# An antibody Fv against a CoA-binding protein, change by change

The starting design was an antibody Fv modelled against a CoA-binding protein from Actinomycetota, possibly a single domain of it. It sat over a target loop and the adjoining helix, with the heavy chain supplying most of the interface.

Target sequence: MESLKDKNKTIALVGASNDPTKYGNKILLNLKSKGFNVVPINNKEEEIDGSPSYRSVTDIKDCPSIINFVVPPNIGIEITKDLVEKGYDNFWYQPGAESEEISNYLKEQGKNYIDDQCIMVVAK

Starting design: VH: QVQLVQSGAEVKKPGASVKVSCKASGYDFTMYIINWVRQATGQGLEWMGWMDPLSGKTGYAQKFQGRVTMTRNTSISTAYMELSSLRSEDTAVYYCARLSEQLGGETSAALDVWGQGTTVTVSS VL: QSVLTQPPSVSAAPGQKVTISCSGSSSLLGRNDVYWYQQLPGTAPKLLIYSNDKRPSGIPDRFSGSKSGTSATLGITGLQTGDEADYYCGTSEYSGTYYEVFGGGTKLTVL

The two are predicted to dock like this:
């Protein structure tokens, strides 16, 4: 919540897409139109909506204030574990990207997470 | 509830243009892509293109490239399709349709809400 | 190029079951979900099935869908005269650009 008040902070969007029918495209465009600094994370594309895409959150220079997930939970859990082991925090799972496995893991690791809200609704 | 309401029937001469409106209600207009589809009498559905109300981005079927323009006015939740240089073979019912919300993952969306259709007749 | 093929017509008596096929290439149907639309005479299409086999709220369970490989099927059981309509399969494709693909439509006659 507090991270959304400072639009200079980086939001990493895991599952960003150039496909206009995909949720990862809608989220990217919505947040950019509101002036947020959104960095797309996708392992298949080099550029998404004119922005460089990175294969992993670990490849971006700035530490993201929010890591927003829009991938299937069976993919998201593996990415989550890798990022937790590397010290990342502030995880946010879009509707359909969340699971009990993910939330139980994050609770055990003492990490901050949101899994019951859509970032497009909350972000001003 | 959720609905798309289109402008009334039009009769045009060859060479003229037509602009069909599609007013959305009952949902956040900027969150859903609008597609335009036409259907000549006794024929199947013909996809014309898409427009993202948030960004204004569009994509058109090759057949209509250069003749079609899809726009919107977000303050009145209305999409528009303008077809120029009309020919008799453009006589059809023109539909707007909303692309459904995707949830997390990479599944395809569907056209879940359709306008009532606008009959455009092109005759001399 | 991108084509979904449907039979032009099918018919069955009230109370019977009918199936409507939809076939496409592996690059189209092998990659993408299928949806089905019902178009009653003189009306706009209505979404009947999405995500291959799911029904929107308000669609009775006598309508069903399935997809296997490059083929999809709409099933309608307990046919009623009110089911007499055109049925279209469709899919969304993204291969650098987004577009919609529709089948040619199948006219269902209830005899």
């Amino acid at each position: 919540m507090e991270s959304l008040k400072d639009k200079n902070k980086t939001i990493a969007l895991v599952g960003a897409s150039n496909d206009p029918t995909k949720y990862g495209n809608k989220i990217l465009l919505n947040l950019k139109s509101k002036g947020f600094n959104v960095v797309p994370i996708n392992n298949k594309e080099e550029e998404i909506d004119g922005s460089p895409s990175y294969r992993s959150v670990t490849d971006i220079k700035d530490c993201p204030s929010i890591i927003n997930f829009v991938v299937p939970p069976n993919i998201g859990i593996e990415i989550t574990k890798d990022l937790v082991e590397k010290g990342y925090d502030n995880f946010w799972y879009q509707p359909g990207a969340e699971s009990e496995e993910i939330s139980n893991y994050l609770k055990e690791q003492g990490k901050n997470y949101i899994d019951d809200q859509c970032i497009m609704v909350v972000a001003k | 509830q959720v609905q798309l309401v289109q402008s009334g029937a039009e009769v045009k001469k060859p060479g003229a243009s037509v602009k069909v409106s599609c007013k959305a209600s009952g949902y956040d207009f900027t969150m859903y892509i609008i597609n335009w589809v036409r259907q000549a009498t006794g024929q199947g559905l013909e996809w014309m293109g898409w427009m993202d109300p948030l960004s204004g981005k569009t994509g058109y079927a090759q057949k209509f490239q250069g003749r079609v323009t899809m726009t919107r006015n977000t303050s009145i939740s209305t999409a528009y399709m303008e077809l120029s240089s009309l020919r008799s073979e453009d006589t059809a019912v023109y539909y707007c349709a909303r692309l459904s919300e995707q949830l997390g993952g990479e599944t395809s969306a569907a056209l879940d809400v359709w306008g009532q259709g606008t009959t455009v007749t092109v005759s001399s | 190029q991108s084509v979904l093929t449907q039979p032009p017509s099918v018919s069955a008596a009230p109370g019977q079951k009918v199936t409507i096929s939809c076939s496409g290439s592996s690059s189209l149907l092998g990659r993408n979900d299928v949806y089905w639309y019902q178009q009653l005479p003189g009306t706009a299409p209505k979404l009947l099935i999405y995500s291959n086999d799911k029904r929107p709220s308000g669609i009775p369970d006598r309508f069903s869908g399935s997809k296997s490989g490059t083929s999809a099927t709409l099933g309608i059981t307990g046919l009623q005269t009110g089911d007499e309509a055109d049925y279209y399969c469709g899919t969304s494709e993204y291969s650098g650009t987004y577009y919609e693909v529709f089948g040619g439509g199948t006219k269902l006659t209830v005899l």

Numbering runs sequentially along each chain. Heavy-chain Ile33, Trp50 and Leu99 and light-chain Tyr94 and Tyr98 surrounded the target loop at Asp19, Pro20 and Thr21. Heavy-chain Leu54 rested on target Leu29 and Asn30 in the helix, and heavy-chain Lys57 formed a salt bridge with target Asp49. All structures and binding changes here were computed, not measured. Each step was built on and compared with the best design so far, called the reference.

## Step 1: Heavy-chain Gln102

Heavy-chain glutamine 102 was changed to proline. This CDR-H3 glutamine had hydrogen-bonded to the target backbone at Thr21, Lys22 and Tyr23, and leaned against Lys22. Introducing proline sharply lowered predicted affinity, so the reference stayed.

The variant could not be placed reliably on the target. Proline lacks glutamine's hydrogen-bond donors, and the starting CDR-H3 may have depended on them for anchoring.

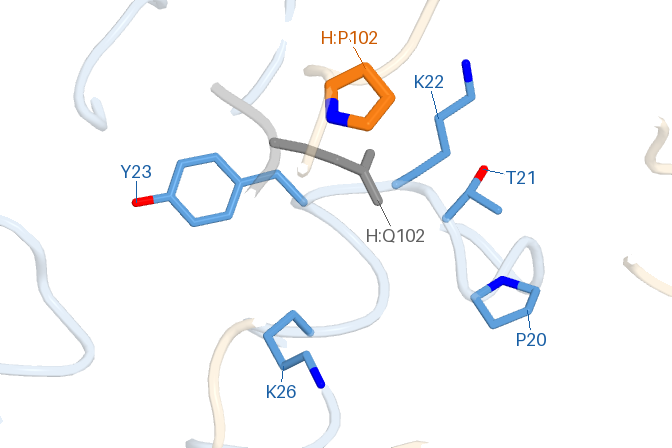
Heavy-chain glutamine 102 (old, gray) to proline (new, orange), with target Pro20 through Tyr23 and Lys26 in blue. The close-ups each come from a single predicted structure, whose polar contacts are dashed; a bond that most other predictions lack is treated as absent in the text.

## Step 2: Heavy-chain Gly104

Heavy-chain glycine 104 to proline replaced a residue whose backbone had hydrogen-bonded to that of target Pro95. With proline in place, the Fv was predicted to bind far better and became the reference.

In place of that bond, the ring nestled against target Tyr23, Val70, Val71, Pro72, Gly96 and Ala97, while heavy-chain Leu103 also reached Tyr23. Proline probably both filled this largely nonpolar patch and stiffened CDR-H3.

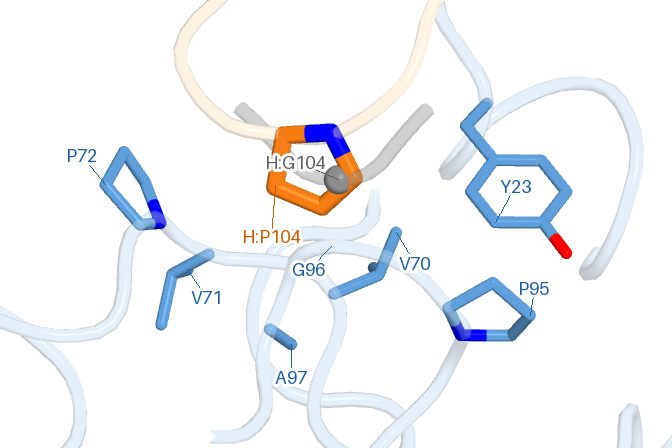
Heavy-chain glycine 104 to proline, with target Tyr23, Val70 through Pro72 and Pro95 through Ala97.

## Step 3: Heavy-chain Thr30 and Glu101

This step combined heavy-chain threonine 30 to glutamate and glutamate 101 to isoleucine. The threonine's backbone had hydrogen-bonded to target Lys26, while Glu101 only grazed target Tyr23. Computed binding improved, and both changes were carried forward.

Heavy-chain Glu30 kept the backbone bond, and Ile101 settled against target Tyr23. A hydrocarbon side chain plausibly suited that aromatic ring better than a carboxylate, though neither change was tested alone.

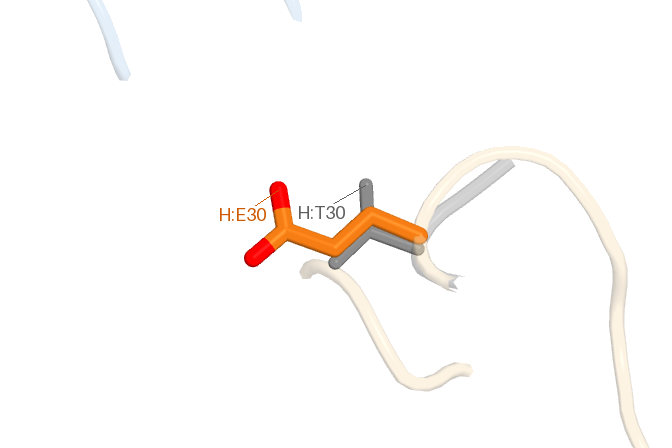
Heavy-chain threonine 30 to glutamate, with no target residue near enough to draw.

## Step 4: Heavy-chain Met31

Heavy-chain methionine 31, which lay against target Lys26 and Met120, was changed to tryptophan. Afterward, modelled affinity was about level with the reference, which was retained.

Tryptophan stayed on target Met120 and exchanged Lys26 for Val121, apparently an even trade.

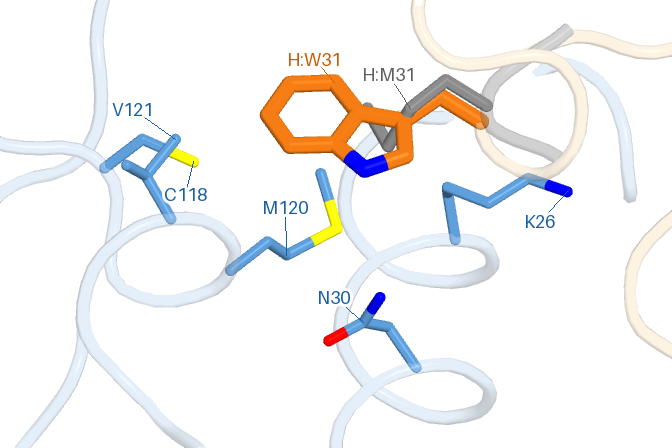
Heavy-chain methionine 31 to tryptophan, near target Lys26, Met120 and Val121.

## Step 5: Heavy-chain Gln102

Heavy-chain glutamine 102 to proline was repeated on the current reference, where glutamine hydrogen-bonded to target Thr21 and, backbone to backbone, to Tyr23. The predicted verdict was essentially no change, and glutamine stayed.

Proline only brushed those residues. Heavy-chain Leu103 left target Tyr23, and the backbone bond to target Lys26 passed from heavy-chain Glu30 to Met31. The changes adopted since step 1 may have made CDR-H3 less reliant on its glutamine.

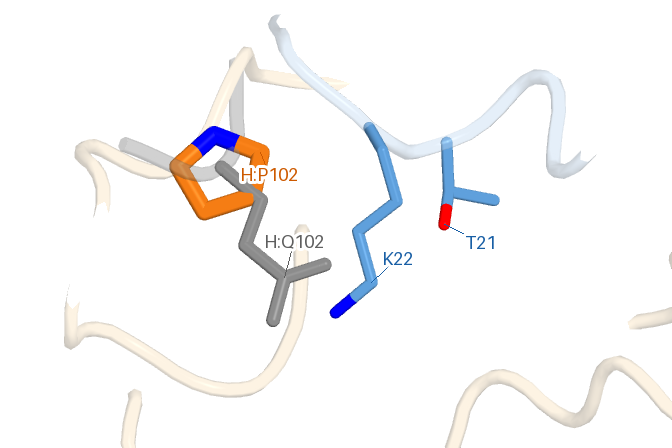
Heavy-chain glutamine 102 to proline, beside target Thr21 and Lys22.

## Step 6: Light-chain Tyr94

Light-chain tyrosine 94 to serine replaced a CDR-L3 ring lying across target Asn18, Asp19 and Pro20. Introducing serine lowered predicted affinity, and the change was dropped.

Serine hydrogen-bonded to target Asp19, but that bond, competing with water, probably could not repay the lost packing.

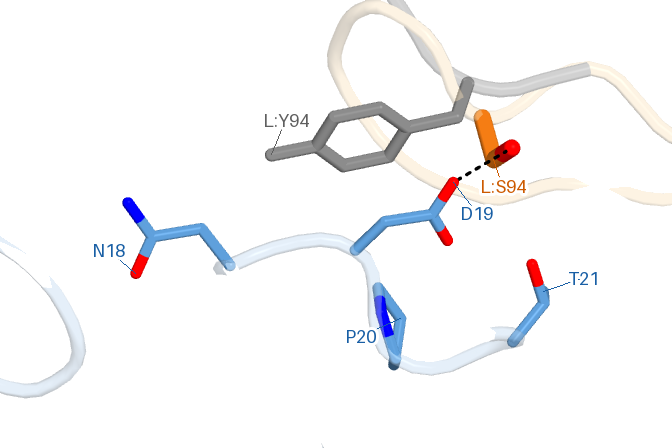
Light-chain tyrosine 94 to serine, with target Asn18 through Thr21.

## Step 7: Heavy-chain Ile101 and Pro104

Heavy-chain isoleucine 101 to glutamate came with proline 104 to leucine. Isoleucine had touched target Tyr23, and proline the patch spanning target Val70 through Pro72, Gly96 and Ala97. With both changes in place, the Fv was expected to bind worse, so neither was kept.

Glutamate found no lasting partner, leucine covered the patch except for Pro72, and heavy-chain Gln102 lost its backbone bond to target Tyr23. Either change could have unsettled CDR-H3.

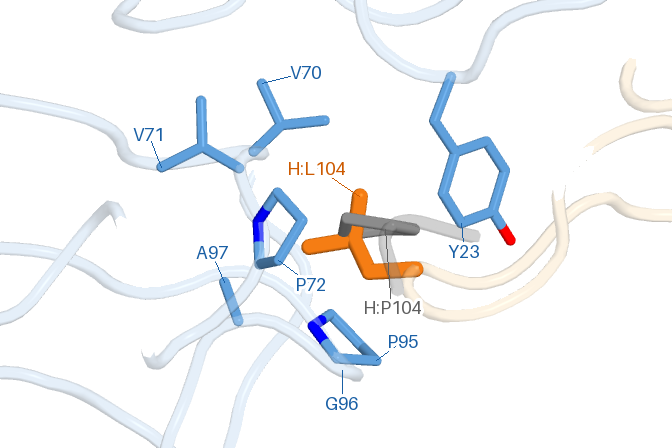
Heavy-chain proline 104 to leucine, with target Tyr23, Val70 through Pro72 and Pro95 through Ala97.

## Step 8: Light-chain Tyr94

Light-chain tyrosine 94, resting on target Asn18 through Pro20, was changed to glycine. Computed binding deteriorated greatly, and the reference stood.

Glycine merely skimmed target Asp19 and Thr21. It offered neither tyrosine's surface nor serine's hydroxyl, and may also have loosened CDR-L3.

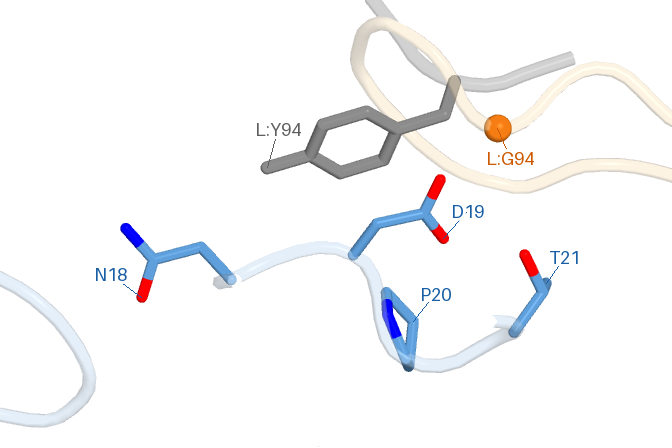
Light-chain tyrosine 94 to glycine, beside target Asn18 through Thr21.

## Step 9: Light-chain Tyr94

Light-chain tyrosine 94 to methionine replaced the same ring over target Asn18 through Pro20. The variant showed a large loss in modelled affinity and was set aside.

Methionine moved to target Thr21, which heavy-chain Ile33 now also touched. Light-chain Tyr98 lost target Pro20, and heavy-chain Gln102 lost its backbone bond to target Tyr23. Flexible hydrophobic bulk seemingly shifted the fit around the loop.

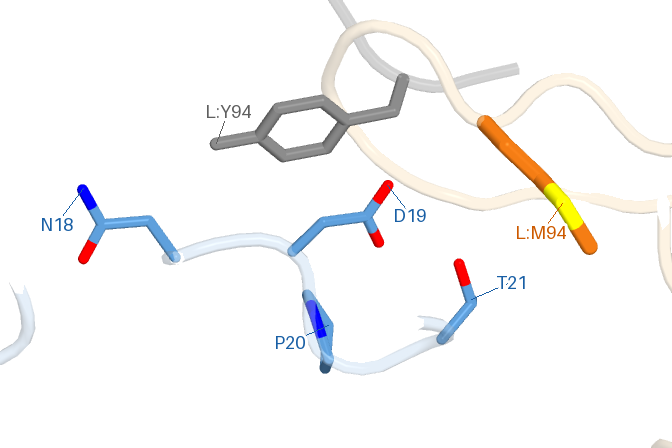
Light-chain tyrosine 94 to methionine, near target Asn18 through Thr21.

## Step 10: Heavy-chain Trp50 and Leu99

Heavy-chain tryptophan 50 to tyrosine was paired with leucine 99 to tryptophan. The original residues had contacted target Pro20 and Thr21, respectively. The predicted verdict was impaired binding, and both were restored.

The replacements kept the same partners. Heavy-chain Gln102 gained a backbone bond with target Thr21, while light-chain Tyr94 lost target Asn18. These contacts did not clearly explain the decline.

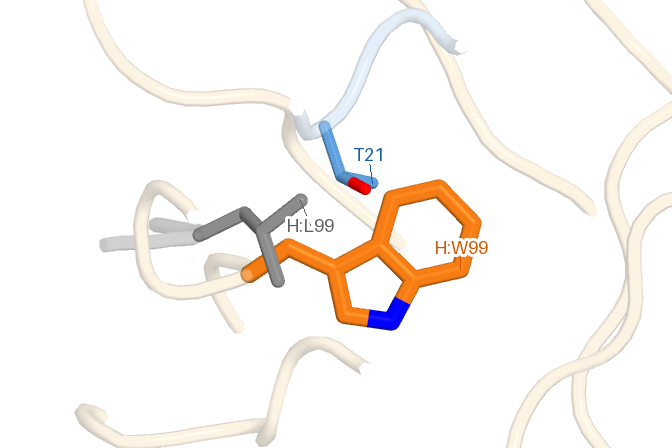
Heavy-chain leucine 99 to tryptophan, with target Thr21.

## Step 11: Heavy-chain Ile33

Heavy-chain isoleucine 33, a CDR-H1 residue touching target Pro20, was changed to leucine. Introducing leucine raised predicted affinity, making this the reference.

Leucine reached both target Pro20 and Thr21, although light-chain Tyr94 slipped off target Asn18. With size unchanged, branching farther from the backbone likely fitted the loop better.

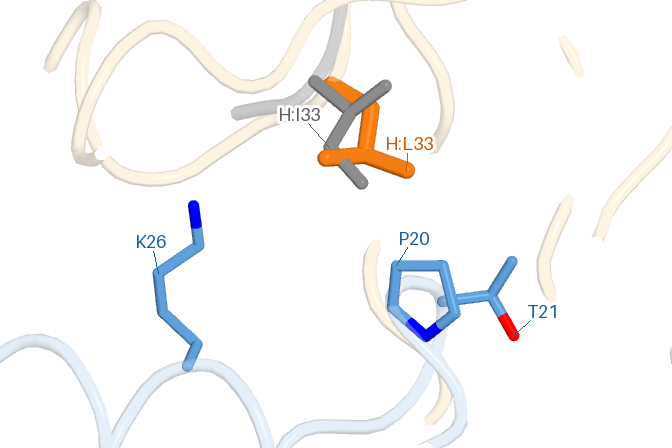
Heavy-chain isoleucine 33 to leucine, with target Pro20, Thr21 and Lys26.

## Step 12: Heavy-chain Met31

Heavy-chain methionine 31 to isoleucine altered the side chain spanning target Lys26 and Met120. With isoleucine in place, the Fv was predicted to bind worse, so methionine stayed.

Isoleucine retained target Met120 but met Lys26 through a backbone hydrogen bond instead. Heavy-chain Leu54 lost target Asn30, though heavy-chain Gln102 gained a hydrogen bond to target Thr21. Since tryptophan had been tolerated, shorter reach or branching near the backbone was a plausible cause.

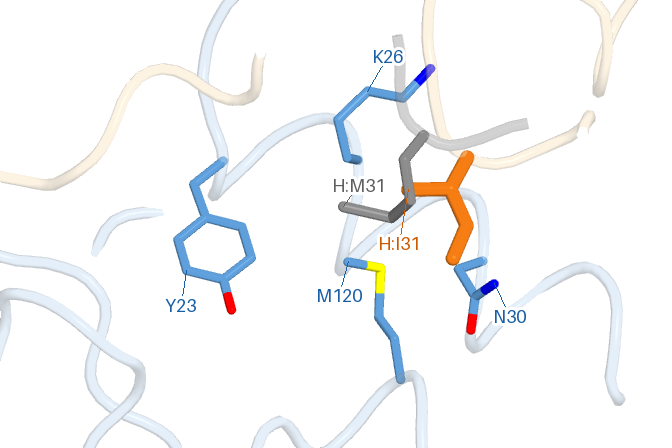
Heavy-chain methionine 31 to isoleucine, with target Tyr23, Lys26, Asn30 and Met120.

## Step 13: Heavy-chain Ser55 and Ile101

Heavy-chain serine 55 to tryptophan accompanied isoleucine 101 to aspartate. Serine had scarcely reached target Leu29, while isoleucine lay on target Tyr23. Computed binding deteriorated steeply, and the pair was discarded.

Tryptophan covered target Leu29, Lys32 and Ser33 and hydrogen-bonded to the Leu29 backbone. Aspartate formed a salt bridge with target Lys26, which lost its contacts with heavy-chain Glu30 and Met31. Giving up the Tyr23 packing and diverting the lysine may have outweighed the gains, but the changes were not separated.

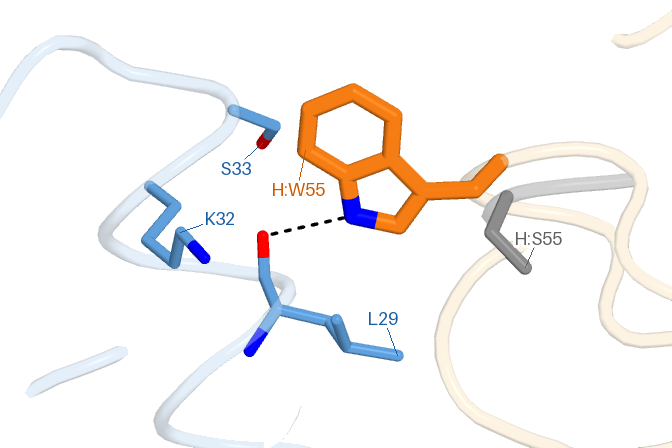
Heavy-chain serine 55 to tryptophan, with target Leu29, Lys32 and Ser33.

## Step 14: Heavy-chain Pro104 and light-chain Tyr94

Heavy-chain proline 104 to alanine came with light-chain tyrosine 94 to tryptophan. Proline had occupied the patch around target Val70, and tyrosine had covered target Asp19 and Pro20. Afterward, modelled affinity fell far below that of the reference, which remained.

Alanine missed target Pro72, tryptophan added target Asn18, and heavy-chain Met31 lost target Lys26. A looser CDR-H3, an awkwardly large ring or both could have been responsible.

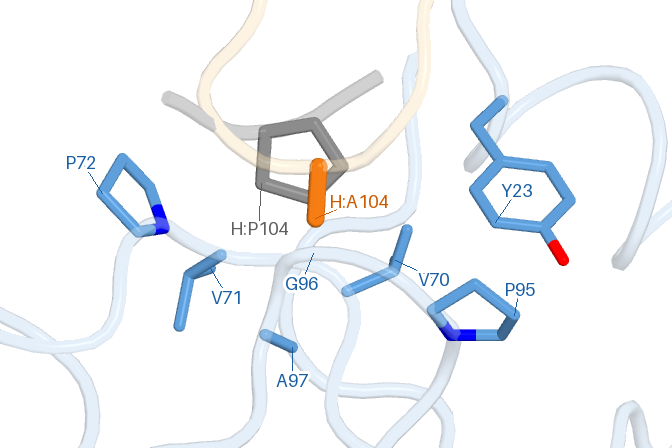
Heavy-chain proline 104 to alanine, with target Tyr23, Val70 through Pro72 and Pro95 through Ala97.

## The resulting design and what the target wants

The best design came from step 11 and was predicted to bind far better than the start. It carried heavy-chain threonine 30 to glutamate, isoleucine 33 to leucine, glutamate 101 to isoleucine and glycine 104 to proline.

Final design: VH: QVQLVQSGAEVKKPGASVKVSCKASGYDFEMYLINWVRQATGQGLEWMGWMDPLSGKTGYAQKFQGRVTMTRNTSISTAYMELSSLRSEDTAVYYCARLSIQLPGETSAALDVWGQGTTVTVSS VL: QSVLTQPPSVSAAPGQKVTISCSGSSSLLGRNDVYWYQQLPGTAPKLLIYSNDKRPSGIPDRFSGSKSGTSATLGITGLQTGDEADYYCGTSEYSGTYYEVFGGGTKLTVL

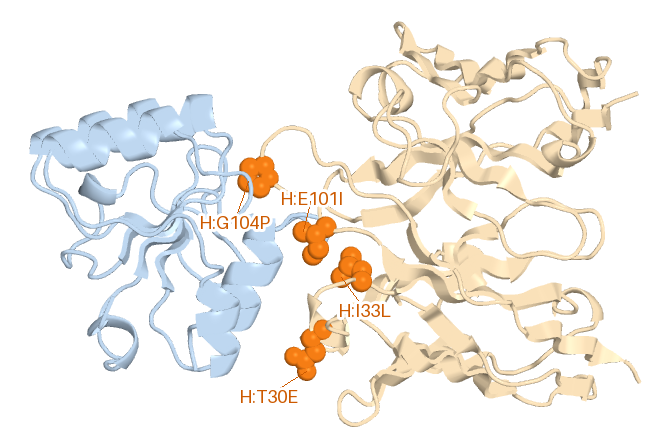
The final complex, with the target pale blue, the Fv pale orange and side chains differing from the start as orange spheres.

The predictions favored closely fitted nonpolar side chains: heavy-chain Pro104 on the patch around target Val70 through Pro72, and heavy-chain Leu33 on target Pro20 and Thr21. Heavy-chain Trp50 and Leu99 and light-chain Tyr94 and Tyr98 completed the enclosure of that loop. Target Tyr23 appeared to prefer hydrophobic heavy-chain Ile101 to an acid, although that evidence came only from paired changes.

Polar support in the final model came from the backbones of heavy-chain Glu30 and Gln102, and from salt bridges joining heavy-chain Asp52 and Lys57 to target Lys26 and Asp49, respectively.

The predictions argued against serine, glycine or methionine at light-chain 94, and against isoleucine at heavy-chain 31, where methionine or tryptophan served. Both pairs that replaced heavy-chain Pro104 fared worse, and proline at heavy-chain 102 was tolerated only after other changes were in place.